# Editing a helical minibinder against holo-[acyl-carrier-protein] synthase

The starting design was a 93-residue minibinder that laid its first and third helices across the strands of holo-[acyl-carrier-protein] synthase from Paenibacillus. All structures and binding effects described here were computed, and would need to be confirmed by experiment.

Target sequence: MIYGIGNDVLETKRIRRILESDRRTSFINRLLTKKEQDLLFIRNKNELAYVSGRFAAKEAITKAFGCGIGKTIGFQDLEILPDEKGKPIVSLTEDAWQRLDLTGEQEYLIHLSISHQPAVAAAFAIVERIEKAAE

Starting design: NSVVRVAEDLFQHVMRFLESRFTDKHDRKLARRMMRRFTSLVEAFLSANDGGGGDDDDDDDDDDDDKEVEALQIFNNAMASILLEFLKERRKQ

The predicted pose of the binder on its target:
């Protein structure tokens, strides 16, 4: 069943201004986990698109959980890494699952779509609660 | 148009999710009704943002970016509302 849905849209020029300022390092450290930062510096040729997309994605995911970025789920509680085909895979920290009170026997899947163009980044997140069944 | 392309990408993601989850006979009937709602939404969005030459005029005014972002936010919220409506309908079974 669908537990929640969230989305976010932003102008990439907002992110560009931060990345071109003396706040770049603190912003990246706040927004991205270490692994996400490693991927940014090793594999990503378009810093603005990557950072804008991750910002929109983390906002969308937390809206799907019903809380937004804040005390329940912070930016560092979310890690979005590609699978072998480049599909974004979302992980939450155990502490975030506990603050959501979602650590029971049910499984949760987070479906994430990120789309970006030069001026716009957007994300759409679907949180699905599943019962264990043969499929 | 940048906004149109983003809306299409997100719509396609939603469609792939629906196809993978609504597989039994009753679910497929609900999915077809939802598909008609989404198609109508996409058509309305394309008509409203069909300025065609929105990017051929480099106005130095940031207001155009704000309107495009707002339109995409409204589109995304409508997709979310349609999904939730059909989730509620599915639970009545």
């Amino acid at each position: 069943m669908i537990y929640g849905i969230g989305n976010d849209v932003l102008e990439t020029k907002r992110i560009r201004r931060i990345l071109e300022s003396d706040r770049r390092t603190s912003f990246i450290n706040r927004l991205l986990t270490k692994k996400e930062q490693d991927l940014l510096f090793i594999r990503n040729k378009n810093e603005l698109a990557y950072v804008s997309g991750r910002f929109a994605a983390k906002e969308a995911i937390t809206k799907a959980f019903g809380c937004g970025i804040g005390k329940t789920i912070g930016f560092q509680d979310l890690e979005i890494l590609p699978d072998e085909k480049g599909k974004p895979i979302v992980s939450l920290t155990e502490d975030a699952w506990q603050r959501l009170d979602l650590t029971g026997e049910q499984e949760y899947l987070i479906h994430l779509s990120i789309s970006h163009q030069p001026a716009v980044a957007a994300a759409f997140a679907i949180v699905e609660r599943i019962e264990k069944a043969a499929e | 148009n940048s906004v149109v392309r983003v809306a299409e990408d997100l719509f396609q993601h939603v469609m792939r999710f629906l196809e993978s989850r609504f597989t039994d006979k009753h679910d497929r009937k609900l999915a077809r009704r939802m598909m008609r709602r989404f198609t109508s939404l996409v058509e309305a969005f394309l008509s409203a943002n069909d300025g065609g030459g929105g990017d051929d005029d480099d106005d130095d005014d940031d207001d155009d970016d704000d309107k495009e972002v707002e339109a995409l936010q409204i589109f995304n919220n409508a997709m979310a509302s349609i999904l939730l409506e059909f989730l509620k309908e599915r639970r009545k079974q």

Helix 1 ran from target Gln117 to a salt bridge between binder Arg21 and target Glu128. Helix 3 began near target Lys13 and Glu11, then crossed Val9 and Asn7. Both helices covered a hydrophobic patch formed by target Ile2, Ile5, Phe124 and Ile126. Each trial edited the working design, the best one so far.

## Trial 1: F17E and L83F

F17E with L83F lowered predicted affinity. Binder Phe17 and Leu83 had covered the hydrophobic patch, and the variant could not be placed reliably. Glutamate probably suited neither that patch nor nearby target Glu128, although the bulkier Phe83 may also have contributed.

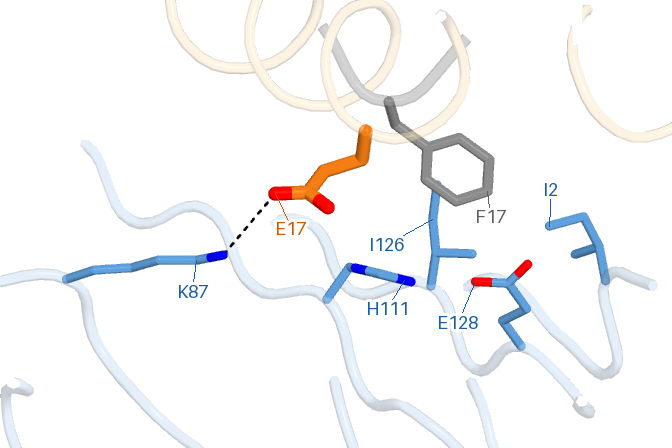
F17E near target Ile2, His111, Ile126 and Glu128, with the old side chain gray, the new one orange and target residues blue. In every panel, a dashed line is a polar contact in that particular model; some don't hold up in repeat predictions, and the text doesn't count them.

## Trial 2: V3M, R21A, L72G and L83N

Together, V3M, R21A, L72G and L83N were predicted to impair binding. No dependable pose emerged. The edits removed the arginine paired with target Glu128 and leucines covering target Val9 and Ile5, and any of these losses could have mattered. The starting design stayed.

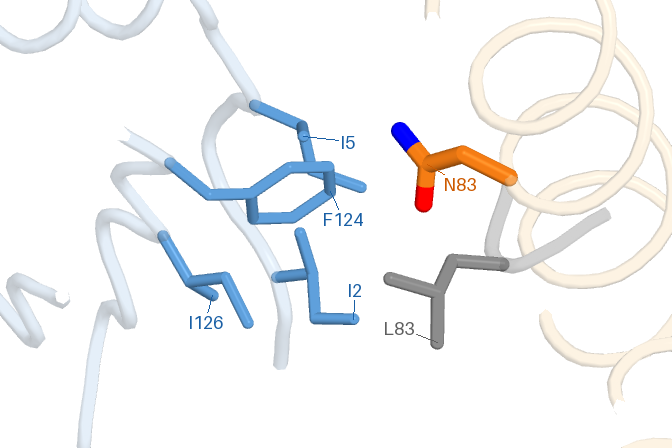
L83N, overlaid on the earlier pose, near target Ile2, Ile5, Phe124 and Ile126.

## Trial 3: V3H, R5K and V69T

Predicted affinity rose with V3H, R5K and V69T. Binder His3 reached target Val120, whereas valine had lacked a steady partner, and Lys5 kept the contact with target Gln117. In helix 3, Thr69 gave up target Val9 but hydrogen-bonded to Glu11, plausibly a better match for that acidic neighbor. All three edits were carried forward.

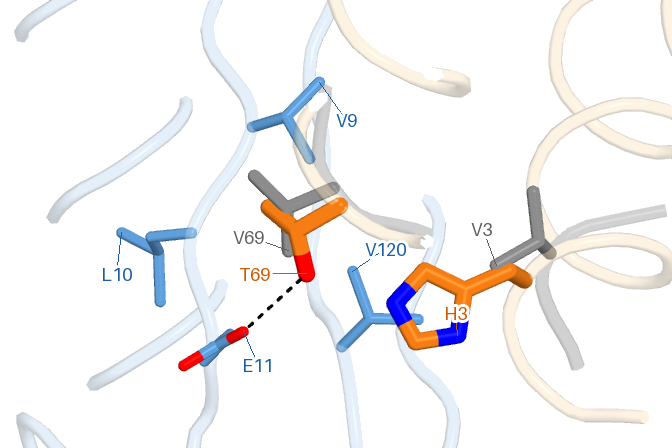
V69T and V3H with target Val9, Leu10, Glu11 and Val120.

## Trial 4: S2Q, D66K and E68L

With S2Q, D66K and E68L, predicted binding was improved. Binder Ser2 had touched only target Gln117; the longer glutamine also reached Pro118 and hydrogen-bonded to the Ala119 backbone. D66K kept a backbone hydrogen bond to target Glu11 while probably relieving charge repulsion. Binder Leu68 made no lasting contact, and Thr69 lost its hydrogen bond. This became the working design.

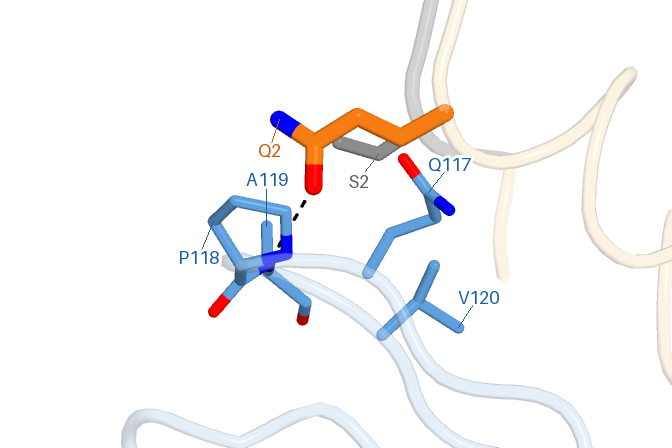
S2Q beside target Gln117, Pro118, Ala119 and Val120.

## Trial 5: K66E, M79S and A80E

Predicted affinity fell sharply with K66E, M79S and A80E, which were discarded. Binder Met79 and Ala80 had rested on target Phe124. The new pose was uncertain, but polar groups against that ring and an acid restored beside target Glu11 were both plausible liabilities.

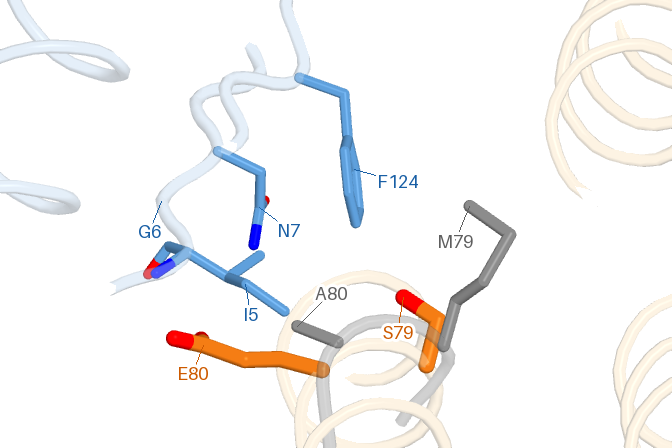
A80E and M79S, overlaid on the earlier pose, near target Ile5, Asn7 and Phe124.

## Trial 6: Q2S, K5Q, V14I and R21N

The variant carrying Q2S, K5Q, V14I and R21N was far inferior by the score. These helix 1 positions had contacted target Gln117 to Ala119, Phe124 and Glu128. Losing glutamine's reach and the salt bridge may have loosened both ends of the helix, though no reliable structure showed this.

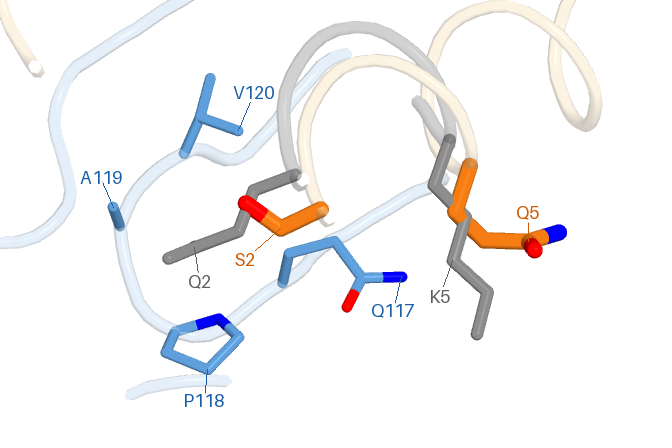
Q2S and K5Q near target Gln117, Pro118 and Ala119.

## Trial 7: L10F, Q73D and N77H

L10F, Q73D and N77H greatly reduced predicted binding. Binder Leu10 had fitted against small target residues (Ser113, Ser115, Ala122 and Ala123), while binder Gln73 and Asn77 had hydrogen-bonded to target Asn7. The variant's placement was unresolved; crowding and broken hydrogen bonds were possible causes.

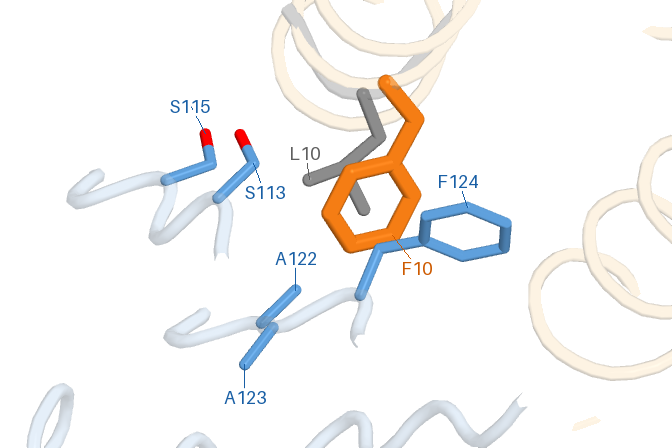
L10F among target Ser113, Ser115, Ala122, Ala123 and Phe124.

## Trial 8: F17M and Q73F

Predicted affinity was much lower after F17M and Q73F. Binder Met17 retained target His111 but lost Ile2 and Ile126, which the broader ring had covered. Binder Phe73 lay against target Asn7 and Val9 but could not replace glutamine's hydrogen bonds to them. Either loss could explain the result, and neither edit was kept.

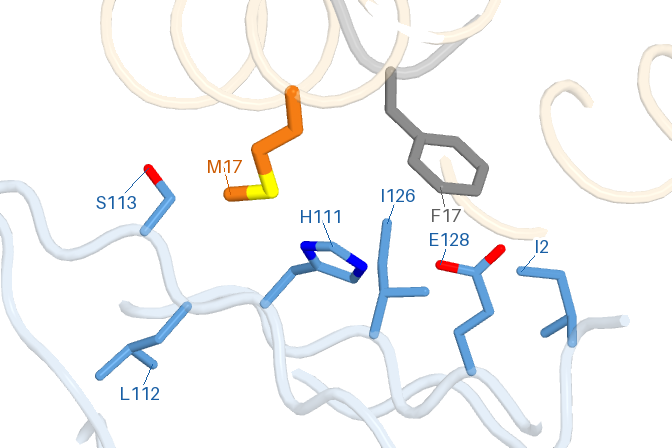
F17M with target Ile2, His111 and Ile126.

## Trial 9: Q2L, K5A, L10W and K66R

Combining Q2L, K5A, L10W and K66R was predicted to impair binding severely. No trustworthy pose was found. Tryptophan was probably too large for the site by target Ala122, leucine lacked the amide that had bonded to target Ala119, and alanine offered target Gln117 less surface than lysine had.

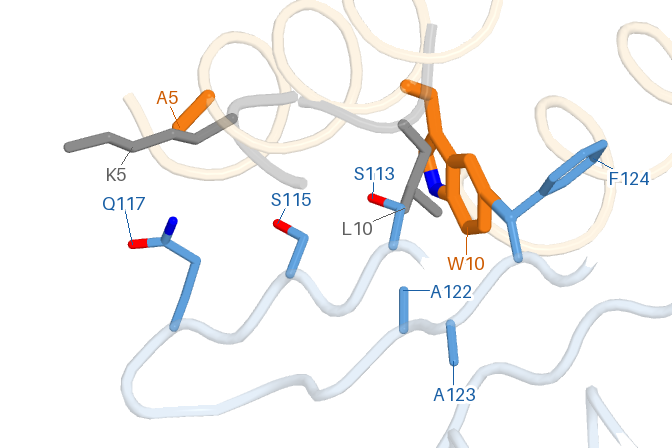
L10W and K5A near target Ser113, Ser115, Gln117 and Ala122.

## Trial 10: Q2F, L72F, L83V and L87Q

Q2F, L72F, L83V and L87Q brought a large fall in predicted affinity. Binder Phe2 lost the hydrogen bond to target Ala119, and the shorter Val83 no longer reached target Ile126. Binder Phe72 stayed on target Val9. A new hydrogen bond from binder Gln87 to the target Ile2 backbone apparently could not compensate, and the working design stood.

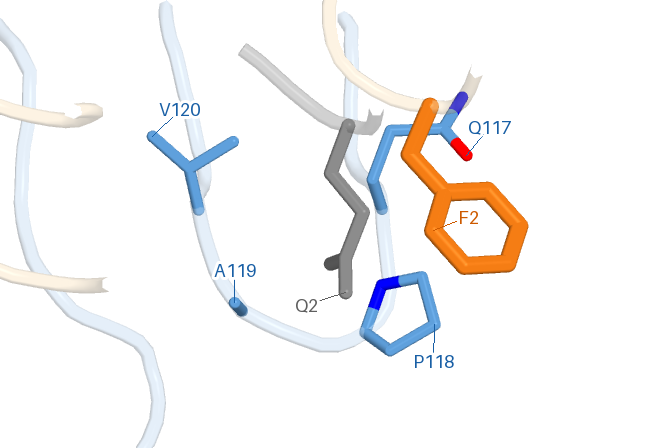
Q2F beside target Gln117, Pro118, Ala119 and Val120.

## Trial 11: D65T and Q73R

Predicted affinity was higher with D65T and Q73R. Binder Asp65 had only grazed target Glu11, whereas threonine settled against it without a like charge. Binder Arg73 kept the hydrogen bond to the target Val9 backbone but lost the one to Asn7. A less negative helix 3 may have suited this region. Both edits were retained.

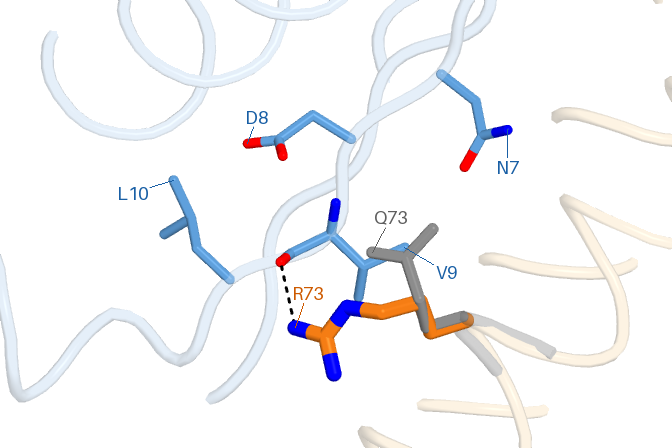
Q73R with target Asn7, Asp8, Val9 and Leu10.

## Trial 12: L72N and R73K

L72N and R73K left predicted binding greatly reduced. Binder Leu72 had covered target Val9, and Arg73 had bonded to its backbone. The variant had no convincing pose, but asparagine presumably gave poorer hydrophobic cover, and lysine may have preserved arginine's charge without its bonding geometry.

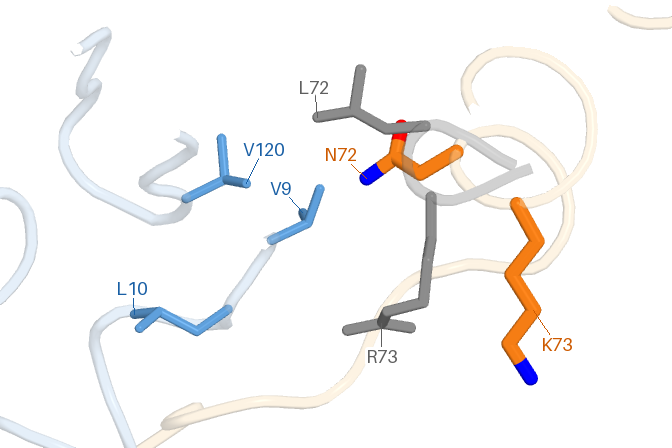
L72N and R73K, overlaid on the earlier pose, near target Val9, Leu10 and Val120.

## Trial 13: H3Y, H13I and L83Y

By the score, H3Y, H13I and L83Y made a far inferior design. Binder His3 had touched target Val120, and binder His13 had lain along target His111 to Ser113. Tyrosine may have crowded the site where binder Leu83 met target Ile5 and Ile126, but without a reliable pose the cause remained open.

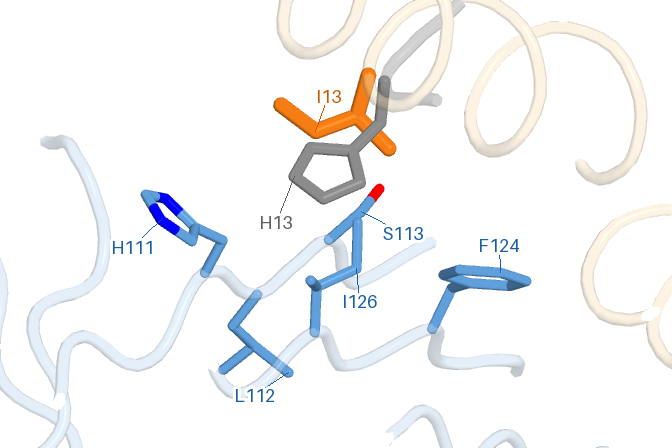
H13I near target His111, Leu112, Ser113 and Phe124.

## Trial 14: K66A, A71V, N76S and M79L

K66A, A71V, N76S and M79L were predicted to improve binding. At binder position 76, simple contact with target Asn7 became a hydrogen bond. Binder Leu79 kept hydrophobic cover on target Phe124, whose backbone gained a hydrogen bond from binder His13. Binder Ala66 preserved the backbone bond to target Glu11, suggesting that lysine's charge was dispensable, while binder Val71 had no steady partner. All four edits entered the working design.

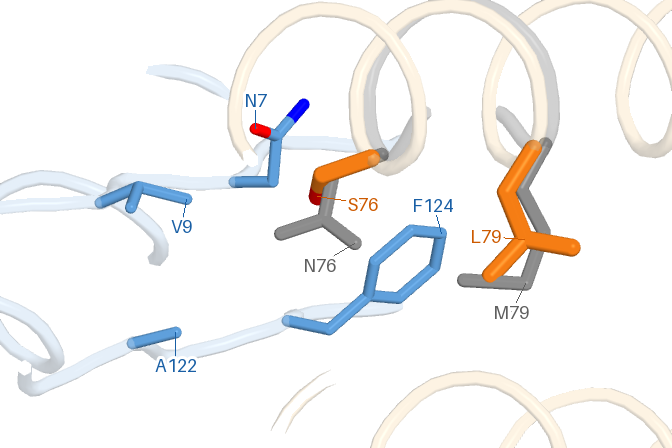
N76S and M79L with target Asn7, Val9, Ala122 and Phe124.

## Trial 15: K29R, D61E and L87K

After K29R, D61E and L87K, predicted binding was essentially unchanged. Binder positions 29, in helix 2, and 61, in a loop, made no steady target contact. Binder Lys87 added a hydrogen bond to the target Ile2 backbone, perhaps offset by the loss of the bond between binder Ala66 and target Glu11. The edits were not adopted.

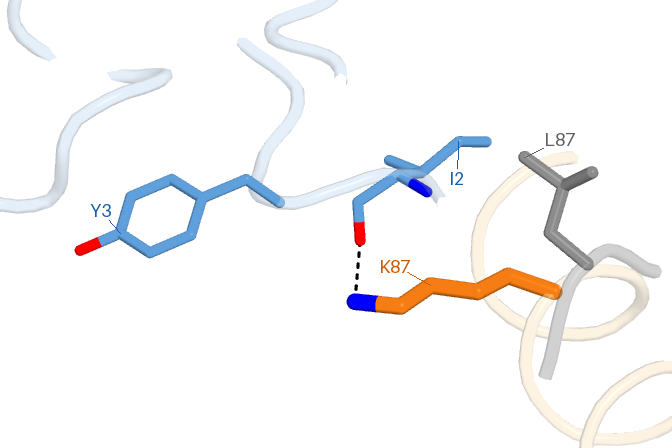
L87K beside target Ile2 and Tyr3.

## Trial 16: R73P, N77E and L84I

With R73P, N77E and L84I, predicted affinity fell steeply. The original residues had engaged target Val9, Asn7 and Ile5, respectively, and the variant could not be positioned with confidence. Proline lacked arginine's hydrogen-bond donors and may have distorted helix 3, although its effect was not isolated.

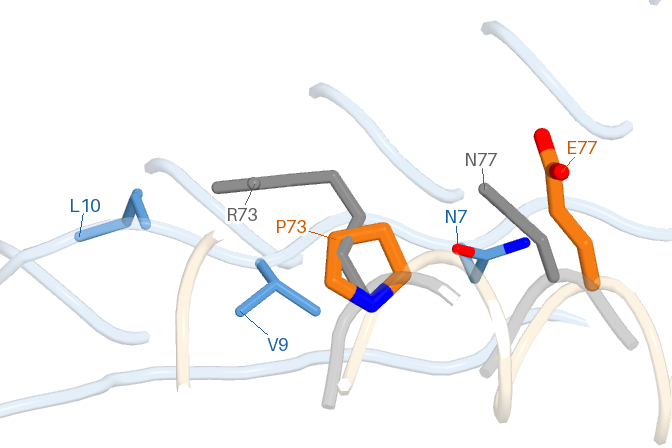
R73P and N77E near target Asn7, Val9 and Leu10.

## The final design and what the target favors

The best design came from trial 14 and was far superior to the start by the score, with a confidently predicted interface. It carried S2Q, V3H, R5K, D65T, D66A, E68L, V69T, A71V, Q73R, N76S and M79L.

Final design: NQHVKVAEDLFQHVMRFLESRFTDKHDRKLARRMMRRFTSLVEAFLSANDGGGGDDDDDDDDDDTAKLTEVLRIFSNALASILLEFLKERRKQ

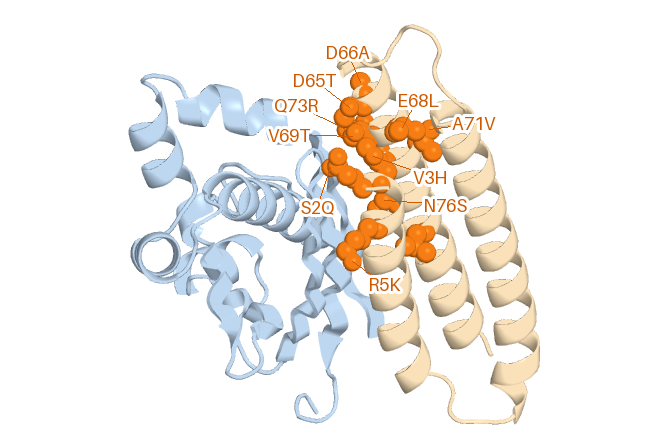
The final complex, with the target pale blue, the binder pale orange and side chains that differ from the start as orange spheres.

Because edits always came in groups, preferences at single positions remain inferences. The predictions favored nonpolar cover over target Ile2, Ile5, Phe124 and Ile126, supplied by binder Val14, Phe17, Leu79, Ala80, Leu83 and Leu84. They also favored keeping leucine at binder position 10, facing target Ala122, and at 72, facing target Val9.

Around this core, they favored hydrogen bonds from binder Gln2 and Arg73 to the target backbone, and from binder Ser76 and Asn77 to target Asn7. Binder His13 and the salt-bridging Arg21 and Asp62 persisted, while small neutral residues at 65, 66 and 69 suited target Glu11. The predictions argued against acids beside that glutamate, polar groups in the center of the hydrophobic patch, large rings at binder positions 10 and 83, and proline or glycine in the middle of helix 3.